# Antibody substitutions at the surface of a HicB-like antitoxin

The starting design was an antibody Fv modelled with both chains against its target, a HicB-like antitoxin domain-containing protein.

Target sequence: MIRTYQYYAIFNFAEDGINVTFPDLPGCITCGDSVDEALLMAKEALELFLDGEPVEDIPPPQWLMPELLNLKDKAYLIEASITYY

Starting design: VH: DVQLQESGPSLVKPSQTLSLTCSVTGDSIPSDAWSWIRKFPGNRLEYMGYVNYNGFAKYNPSLKSRISITRDTSKNQYYLDLNSVTTEDTATYYCANSDLSYWGQGTLVTVSA VL: DIVLTQSPATLSVTPGNSVSLSCRASQSIRRMLHWYQQKSHESPRLLIKAAKRRNSGIPSRFSGSGSGTDFTLSINSVETEDFGMYFCQQTKSPPLTFGGGTKLEIK

Predicted complex (target, then binder):
């Protein structure tokens, strides 16, 4: 069975690349050198972070767009597909 | 631009509940999750758990039966309760934000008869 | 739980020399490995995220490398302010875990 999860990621544009965090998922962190790479890394990080977690231990996704406190930040909706056997 | 400060008793007796407060201050405090981490004598670090901005909490399985992390967002305060402590719970306790980029100064809690 | 094994436990170095600190994971964590510095009487400080990305404000003498199970923190030309504890930490899967630390001390 495949279950789909959607979480916003915050992309922080720094001089040395893009830092990616998930406000709903403390510790789910990655980065990329471009938006395209960071999007791929965010999907991979999210899927790895959720894989093997019981559904009751997965935080509910934020259905509102996260508030952005830095003008350089952008929010992207990231989708993860988790296969349960 | 955010500051975290732990507070609570420095000495707790075995079998009691260890209770700590994390106070978050500063300009433009983000909607974040707030974590508790402890450092044992001998420099071993343990991630204890977090509470999210919407009240969802998740705990290290090793502590799940004894731990509670809660919040009061109107005060920007986040609370750790650890029940039934033993001398093995003696540690420096830290609060931190979700990606562990901001840490409090830590508070040493000694569990002793 | 994912176990992170740091070596050596203690590393003695003369300021100006370069060092490498090892962190090995019990399973692949891709690049989900982060490095922290903790000096005496201070809280931990995030140095490196995602194996090789320096955190804001971290001097360029710090660099990280590796992926999968074997990771290295390198410090080129160690300065006296660099002595202290260094921890690796994984975020591949909960619970989040830390390595046992490497103490960097003056030779």
């Amino acid at each position: 069975m495949i279950r789909t999860y959607q979480y916003y990621a915050i992309f922080n544009f720094a001089e040395d690349g893009i830092n990616v965090t998930f406000p709903d998922l403390p510790g789910c962190i990655t980065c990329g050198d471009s938006v395209d790479e960071a999007l791929l890394m965010a999907k991979e990080a999210l899927e790895l972070f959720l894989d093997g977690e019981p559904v009751e231990d997965i935080p509910p996704p934020q259905w509102l767009m996260p508030e952005l406190l830095n003008l350089k930040d952008k929010a992207y909706l990231i989708e993860a597909s988790i296969t349960y056997y | 631009d955010v500051q975290l400060q732990e507070s609570g008793p420095s000495l707790v007796k075995p079998s009691q509940t260890l209770s700590l407060t994390c106070s978050v201050t500063g300009d433009s405090i983000p909607s974040d999750a707030w974590s508790w981490i402890r450092k044992f004598p001998g420099n071993r670090l343990e991630y204890m758990g977090y509470v999210n901005y919407n009240g969802f909490a998740k705990y290290n399985p090793s502590l799940k039966s004894r731990i509670s992390i809660t919040r009061d967002t109107s005060k920007n305060q986040y609370y750790l309760d650890l029940n039934s402590v033993t001398t093995e719970d003696t540690a420096t306790y830290y609060c931190a934000n979700s990606d562990l980029s901001y840490w409090g100064q830590g508070t040493l809690v000694t569990v002793s008869a | 739980d994912i176990v992170l094994t740091q070596s050596p436990a203690t590393l003695s170095v003369t300021p100006g020399n370069s060092v490498s600190l090892s962190c090995r994971a019990s399973q692949s964590i891709r690049r989900m490995l982060h490095w922290y510095q903790q000096k005496s009487h201070e809280s931990p400080r995030l140095l490196i995220k995602a194996a090789k990305r320096r955190n804001s404000g971290i001097p360029s003498r710090f660099s990280g490398s590796g992926s999968g199970t074997d990771f290295t923190l390198s410090i080129n030309s160690v300065e006296t302010e660099d002595f202290g504890m260094y921890f690796c930490q994984q975020t591949k899967s909960p619970p989040l875990t830390f390595g046992g630390g490497t103490k960097l001390e003056i030779k």

Residues are numbered sequentially along each chain. All structures and changes in binding were computed, not measured.

Heavy-chain Ala33, Tyr50 and Ser98 gathered around target loop residue Pro26, while CDR-H2 also covered target Asp57 to Pro60. CDR-L1 and CDR-L3 met the target helix bearing Glu44, Ala45, Leu48 and Phe49, and CDR-L2 reached target Cys31 and Asp33. This was the initial working design.

## Heavy-chain Asn52Gln and Phe56Gly, light-chain Arg54Lys

After these substitutions, the candidate showed a predicted loss in affinity relative to the working design. In CDR-H2, Phe56 had lain along target Asp57 to Pro60, whereas heavy-chain Asn52 and light-chain Arg54 only grazed the target. The candidate could not be placed reliably, but glycine cannot replace a ring's packing, a plausible cost.

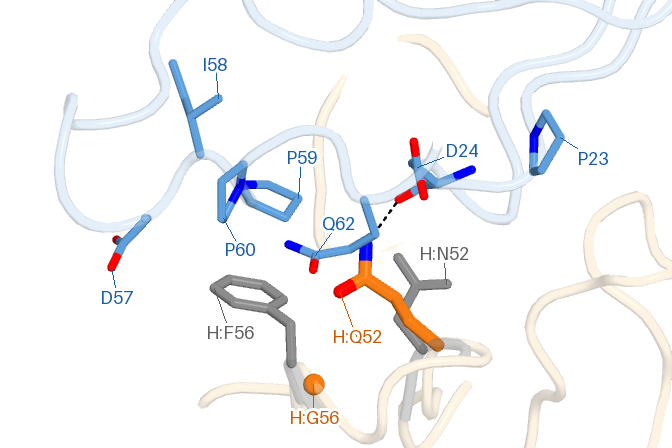
Heavy-chain Phe56Gly and Asn52Gln near target Asp24 and Asp57 to Pro60, with old side chains gray, new ones orange and target residues blue. In every panel, a dashed line is a polar contact in that particular model; the discussion ignores those that don't recur across predictions.

## Heavy-chain Asn52Asp and Ser98Asn, light-chain Arg30Tyr

This candidate was predicted to bind more weakly than the working design. Ser98 in CDR-H3 had rested against target Pro26, its backbone hydrogen-bonded to that of Gly27, and Arg30 in CDR-L1 had paired with target Glu44. The new pose was uncertain, though asparagine may have been too large for so close a backbone approach.

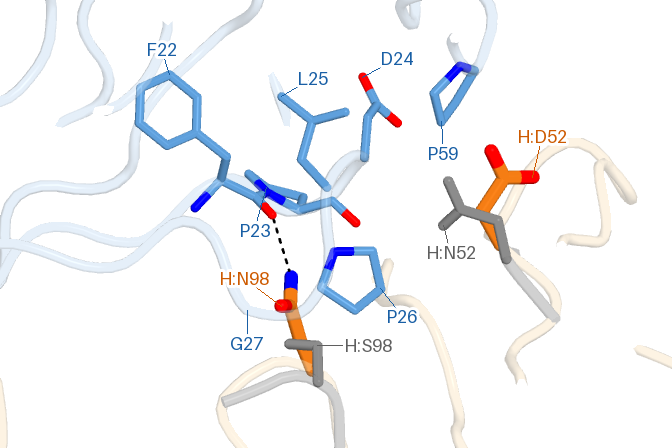
Heavy-chain Ser98Asn and Asn52Asp near target Asp24, Pro26 and Gly27.

## Heavy-chain Asn52Asp and Asp99Asn, light-chain Arg30Gly

Relative to the working design, these changes weakened the modelled association. Asp99 in CDR-H3 had touched target Thr21 and Ile29. No dependable structure emerged, but glycine left light-chain position 30 without a side chain for target Glu44, and heavy-chain Asp52 may have been repelled by target Asp24.

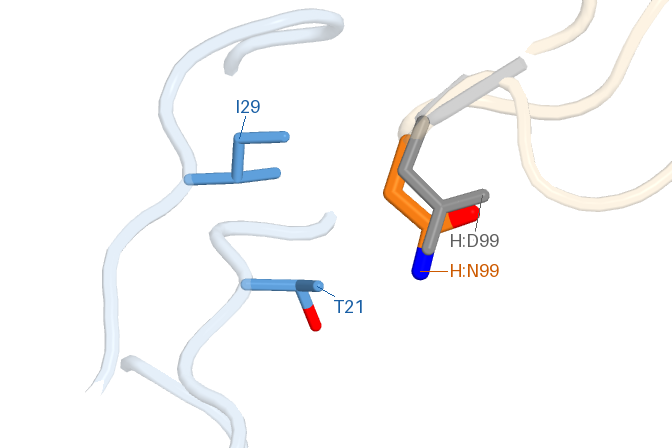
Heavy-chain Asp99Asn beside target Thr21 and Ile29.

## Heavy-chain Tyr53Trp and Phe56Gly, light-chain Arg31Trp

The predicted interaction with the target suffered. Heavy-chain Tyr53 had contacted target Asp24 and hydrogen-bonded to Gln62, while light-chain Arg31 only skimmed target Glu37 and Met41. The new contacts were unresolved. A second setback involving Phe56Gly suggested that its ring mattered, without isolating it.

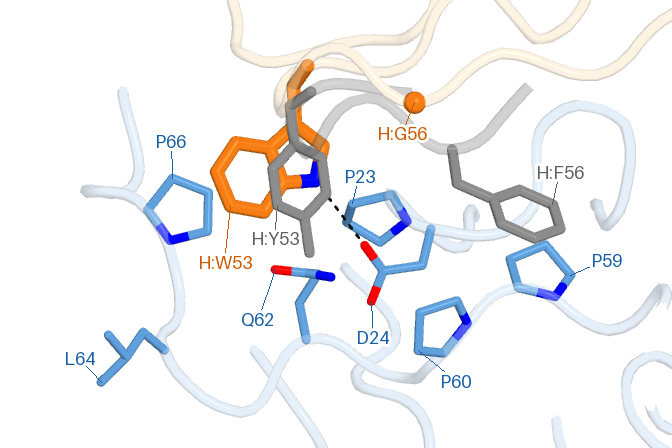
Heavy-chain Tyr53Trp and Phe56Gly near target Asp24, Pro59, Pro60 and Gln62.

## Heavy-chain Asn54Lys and Ser98Trp, light-chain Arg53Lys

This candidate was predicted to be affinity-lowering. In CDR-L2, Arg53 had both hydrogen-bonded to the target's Asp16 backbone and formed a salt bridge with Asp33. Lysine keeps the charge but lacks arginine's branched donor group, and tryptophan may have crowded target Pro26. Without a reliable pose, both explanations remained conjecture.

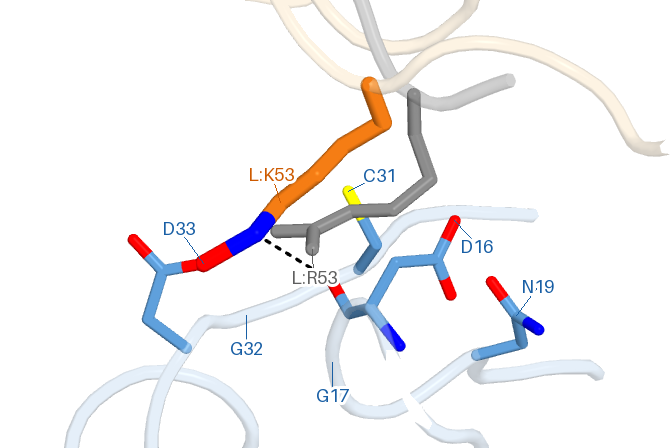
Light-chain Arg53Lys near target Asp16, Cys31 and Asp33.

## Heavy-chain Tyr53Phe and Asp99Asn, light-chain Lys92His

With these substitutions, the complex was expected to be less stable. Phenylalanine lacks the hydroxyl that probably linked heavy-chain Tyr53 to target Gln62, and histidine lacks the flexible stem that light-chain Lys92 offered target Leu48. Asp99Asn also removed a charge. The model was too uncertain to separate these effects.

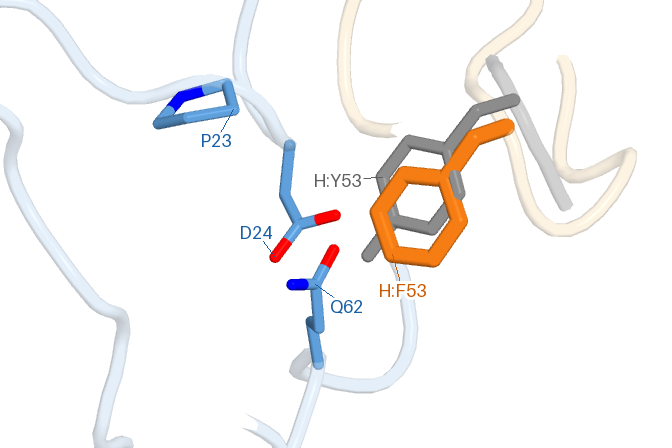
Heavy-chain Tyr53Phe near target Pro23, Asp24 and Gln62.

## Heavy-chain Tyr50Leu and Lys58Tyr, light-chain Lys92Val

These changes brought a computed loss in affinity. In CDR-H2, Tyr50 had leaned against target Pro26 and Lys58 had formed a salt bridge with target Glu53. Aromatic rings pack well against proline, so giving up that ring and the charge pair could explain the loss, although the new arrangement was unclear.

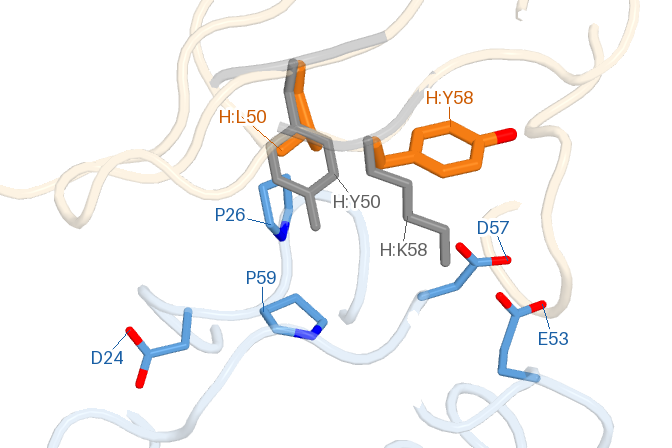
Heavy-chain Tyr50Leu and Lys58Tyr, overlaid on the earlier design's pose, near target Pro26 and Glu53.

## Heavy-chain Asn52Trp, light-chain Arg31Lys and Lys92Arg

This candidate was modelled as binding more weakly, so the starting sequence remained the working design. Heavy-chain Asn52 had only brushed target Asp24 and Pro59. Both light-chain changes conserved charge, making tryptophan's bulk the more obvious suspect, but no trustworthy pose confirmed a clash.

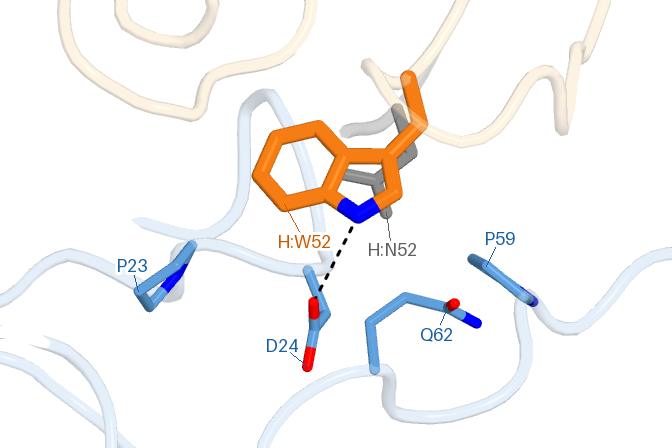
Heavy-chain Asn52Trp near target Asp24, Pro59 and Gln62.

## Heavy-chain Asn54Tyr, light-chain Thr91Asn and Lys92Arg

Relative to the working design, these substitutions strengthened the predicted association, and all were carried forward. Heavy-chain Asn54 had scarcely reached target Pro60; tyrosine lay against target Gln62 and hydrogen-bonded to its backbone, while heavy-chain Tyr53 lost its packing there.

In CDR-L3, Thr91 had hydrogen-bonded to the target backbone at Gly27, and asparagine's amide reached Ile29 as well. Light-chain Arg92 kept the contact with target Leu48 and added a backbone-to-backbone hydrogen bond with Phe49. Better recognition of the target's main chain probably helped, though no single substitution could be credited.

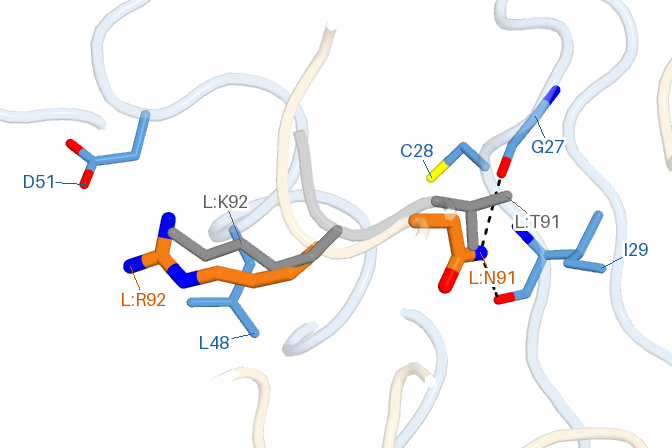
Light-chain Thr91Asn and Lys92Arg near target Gly27, Ile29 and Leu48.

## Heavy-chain Ser31Thr, light-chain Arg53Asn

The modelled interaction suffered greatly. Heavy-chain Ser31 had been peripheral, near target Leu68, whereas light-chain Arg53 had contacted target Cys31 and hydrogen-bonded to the Asp16 backbone. Asparagine may have been too short to cover this patch, though its placement could not be established.

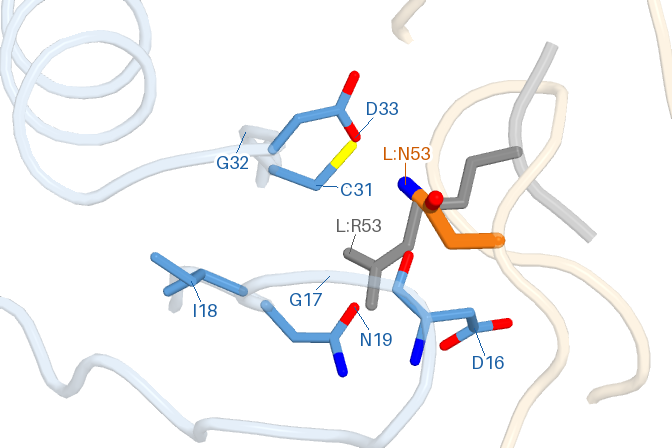
Light-chain Arg53Asn near target Asp16, Cys31 and Asp33.

## Heavy-chain Phe56Ile, light-chain Met32Tyr and Pro94Ile

The prediction classed this candidate as strongly affinity-lowering. Light-chain Met32 had fitted against target Glu44, Ala45 and Leu48, and light-chain Pro94 against target Phe49 and Glu53. No settled pose resulted. Tyrosine may have crowded the helix, while heavy-chain Ile56 offered no flat face to target Pro59 and Pro60.

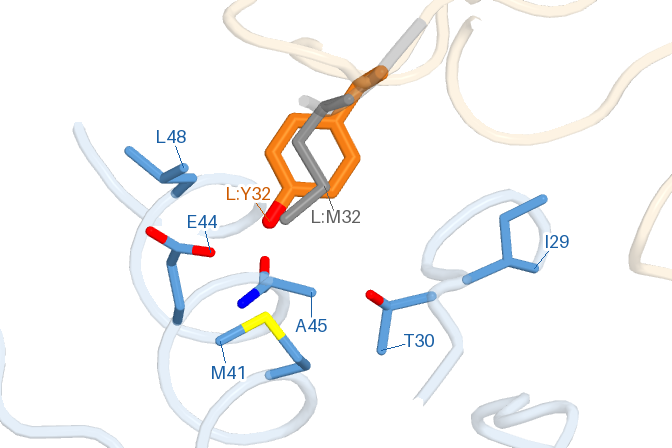
Light-chain Met32Tyr near target Glu44, Ala45 and Leu48.

## Heavy-chain Phe56Tyr, light-chain Arg53Tyr

With this pair, the complex was predicted to be far more stable, and both entered the working design. Light-chain Tyr53 gave up arginine's bond to target Asp16 but extended along Cys31, Gly32 and Asp33, hydrogen-bonding to the last. Heavy-chain Tyr56 kept its ring against target Pro59 and Pro60, though no longer against Asp57 and Ile58.

Elsewhere, heavy-chain Lys58 gained a hydrogen bond to the target's Asp57 backbone, light-chain Arg31 a salt bridge with target Glu37, and light-chain Lys49 contact with target Cys31. Tyrosine's ring and hydroxyl seemed to suit these partly polar surfaces, but each substitution's share was unknown.

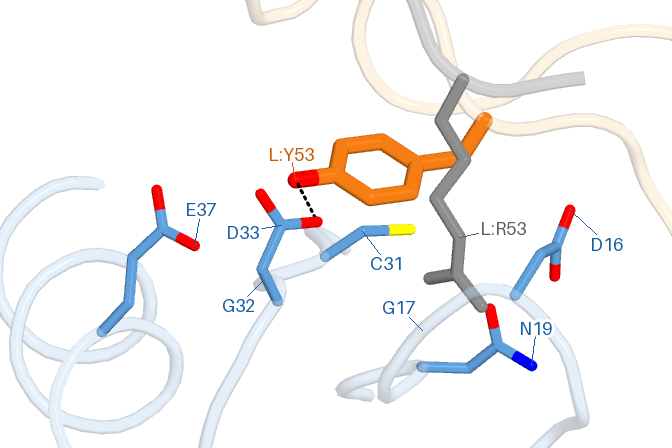
Light-chain Arg53Tyr near target Cys31, Gly32 and Asp33.

## Heavy-chain Pro30Thr and Ala57Thr, light-chain Met32Ala

After these substitutions, predicted affinity fell. Neither heavy-chain position held a steady contact before or after. Light-chain Ala32 lost methionine's contact with target Ala45, and the light-chain links to target Glu37 and Asp33 also disappeared. Underpacking at the helix may have outweighed the contacts heavy-chain Tyr53 gained with target Pro23 and Asp24.

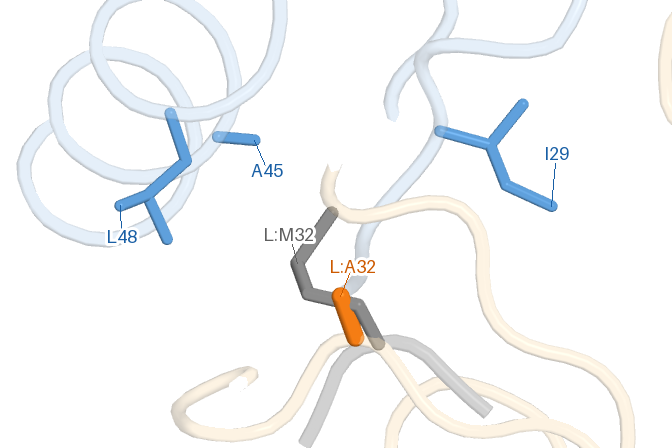
Light-chain Met32Ala near target Ile29, Ala45 and Leu48.

## Heavy-chain Pro30Thr and Tyr53Trp, light-chain Pro94Asn

This candidate was computed to bind about as strongly as the working design and was not adopted. Heavy-chain Tyr53 had by now no steady contact; tryptophan hydrogen-bonded to target Asp24 and lay against Gln62 and Trp63. Light-chain Asn94 kept proline's contact with target Phe49 but lost Glu53, and heavy-chain position 30 stayed disengaged. Gains and losses may have cancelled.

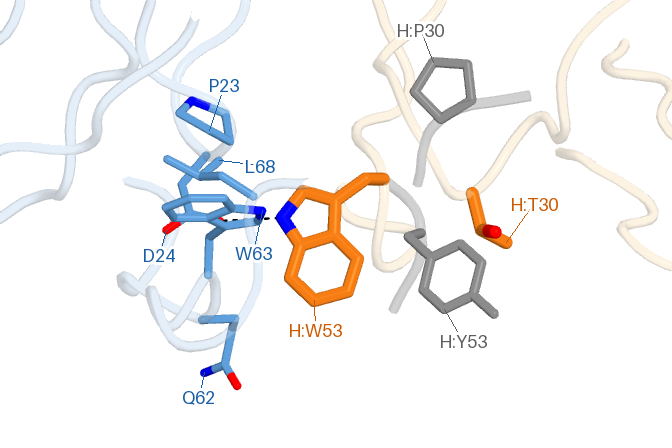
Heavy-chain Tyr53Trp and Pro30Thr near target Asp24, Gln62 and Trp63.

## Heavy-chain Ala33Tyr, light-chain Lys49His and Ala50Gln

These changes sharply weakened the predicted association. Ala33 in CDR-H1 had touched target Pro26, and Ala50 in CDR-L2 target Cys31. Light-chain framework residue Lys49 had hydrogen-bonded to target Asn19. An alanine already in contact may leave little room for growth, so crowding was plausible, although the new geometry was undetermined.

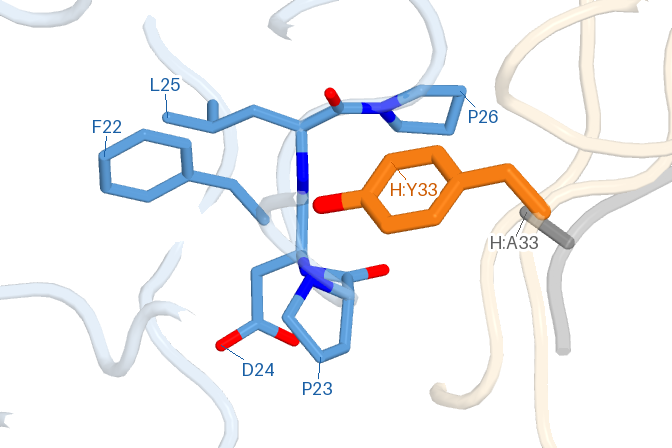
Heavy-chain Ala33Tyr, overlaid on the earlier design's pose, near target Phe22 to Pro26.

## Heavy-chain Ser98Gly, light-chain Arg30Ser and Met32Leu

The computed interaction benefited, and this candidate became the working design. Heavy-chain Gly98 shed serine's packing against target Pro26 but kept the backbone bond to Gly27. Light-chain Ser30 replaced the salt bridge to target Glu44 with a hydrogen bond, and light-chain Leu32 preserved contact with target Ala45.

Heavy-chain Asn52 now reached target Pro26 and heavy-chain Tyr53 engaged target Pro23 and Asp24, while heavy-chain Asp99 lost target Thr21. Smaller side chains may have let neighbours settle closer, since the substituted residues' own contacts did not explain the gain.

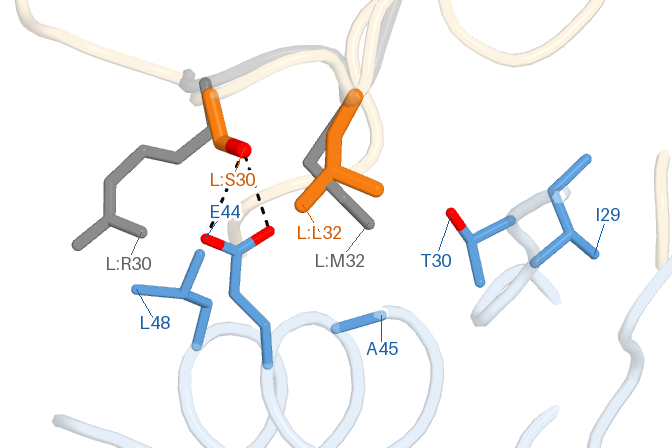
Light-chain Met32Leu and Arg30Ser near target Glu44, Ala45 and Leu48.

## Heavy-chain Ala33Ser and Asp99Ser, light-chain Asn91Tyr

This candidate was predicted to lower affinity greatly. Light-chain Tyr91 pressed against target Gly27 and Ile29 but kept only asparagine's bond to the Ile29 backbone. Heavy-chain Ser99 hardly reached target Ile29, where aspartate had packed. Heavy-chain Ser33 added a bond to the target's Pro23 backbone, yet heavy-chain Tyr53 lost its Pro23 contact and Asp24 bond. The new interactions apparently did not repay those disrupted.

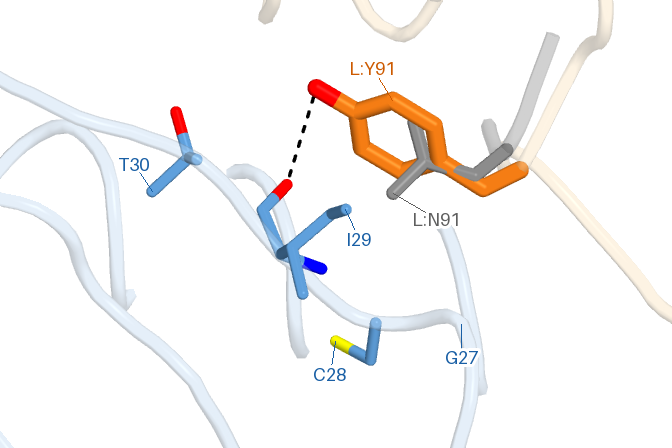
Light-chain Asn91Tyr near target Gly27 to Thr30.

## Heavy-chain Tyr50His and Tyr54Leu, light-chain Leu32His

With these substitutions, the complex was expected to be far less stable. Heavy-chain Tyr50 had covered target Pro26, while heavy-chain Tyr54 had contacted target Gln62 and hydrogen-bonded to the Pro60 backbone. No reliable structure was obtained, but losing both tyrosines and placing a polar ring opposite target Ala45 were plausible costs.

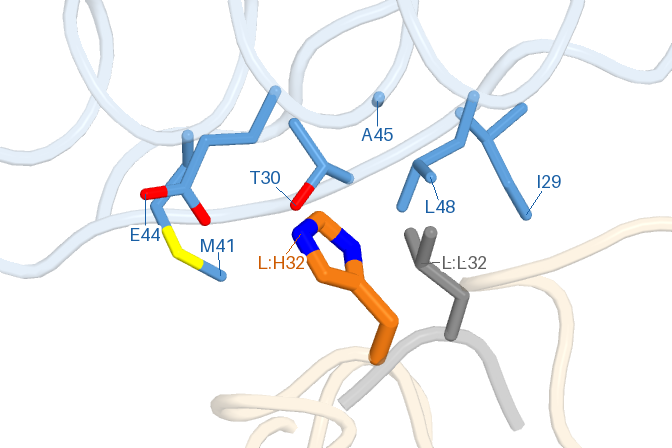
Light-chain Leu32His near target Glu44, Ala45 and Leu48.

## The resulting design

The best design carried heavy-chain Asn54Tyr, Phe56Tyr and Ser98Gly with light-chain Arg30Ser, Met32Leu, Arg53Tyr, Thr91Asn and Lys92Arg. It was predicted to bind far better than the start, through a confidently modelled interface.

Final design: VH: DVQLQESGPSLVKPSQTLSLTCSVTGDSIPSDAWSWIRKFPGNRLEYMGYVNYYGYAKYNPSLKSRISITRDTSKNQYYLDLNSVTTEDTATYYCANGDLSYWGQGTLVTVSA VL: DIVLTQSPATLSVTPGNSVSLSCRASQSISRLLHWYQQKSHESPRLLIKAAKYRNSGIPSRFSGSGSGTDFTLSINSVETEDFGMYFCQQNRSPPLTFGGGTKLEIK

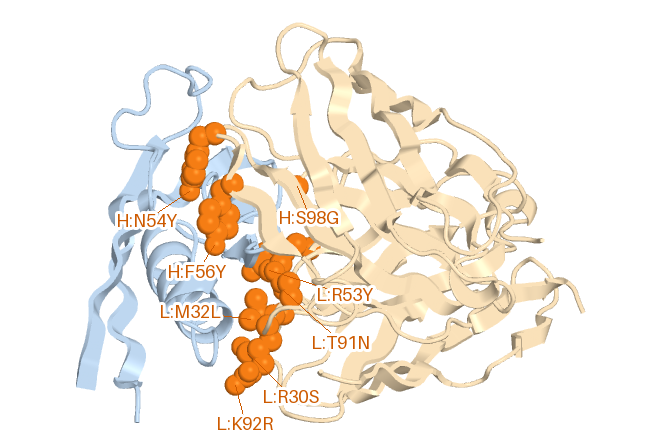
The final complex, with the target pale blue, the binder pale orange and side chains differing from the start as orange spheres.

## What this target wants from a binder

Because substitutions came in groups, preferences at single positions are inferences. Around target Pro26 to Ile29, the predictions favored small residues at heavy-chain 33 and 98, retention of heavy-chain Tyr50 and Asp99, and a backbone-binding amide at light-chain 91. They favored tyrosines at heavy-chain 54 and 56 along target Asp57 to Gln62, and at light-chain 53 across target Cys31 to Asp33.

At the target helix, the favored light chain had a medium-sized nonpolar residue at 32, serine at 30 and arginine at 92. Salt bridges completed the modelled interface, joining heavy-chain Lys58 to target Glu53, and light-chain Arg31 and Lys52 to target Glu37 and Asp33, respectively.

The predictions disfavored candidates that enlarged heavy-chain 33 or 98, removed the ring at heavy-chain 56, placed lysine or asparagine at light-chain 53, or put alanine or a ring at light-chain 32.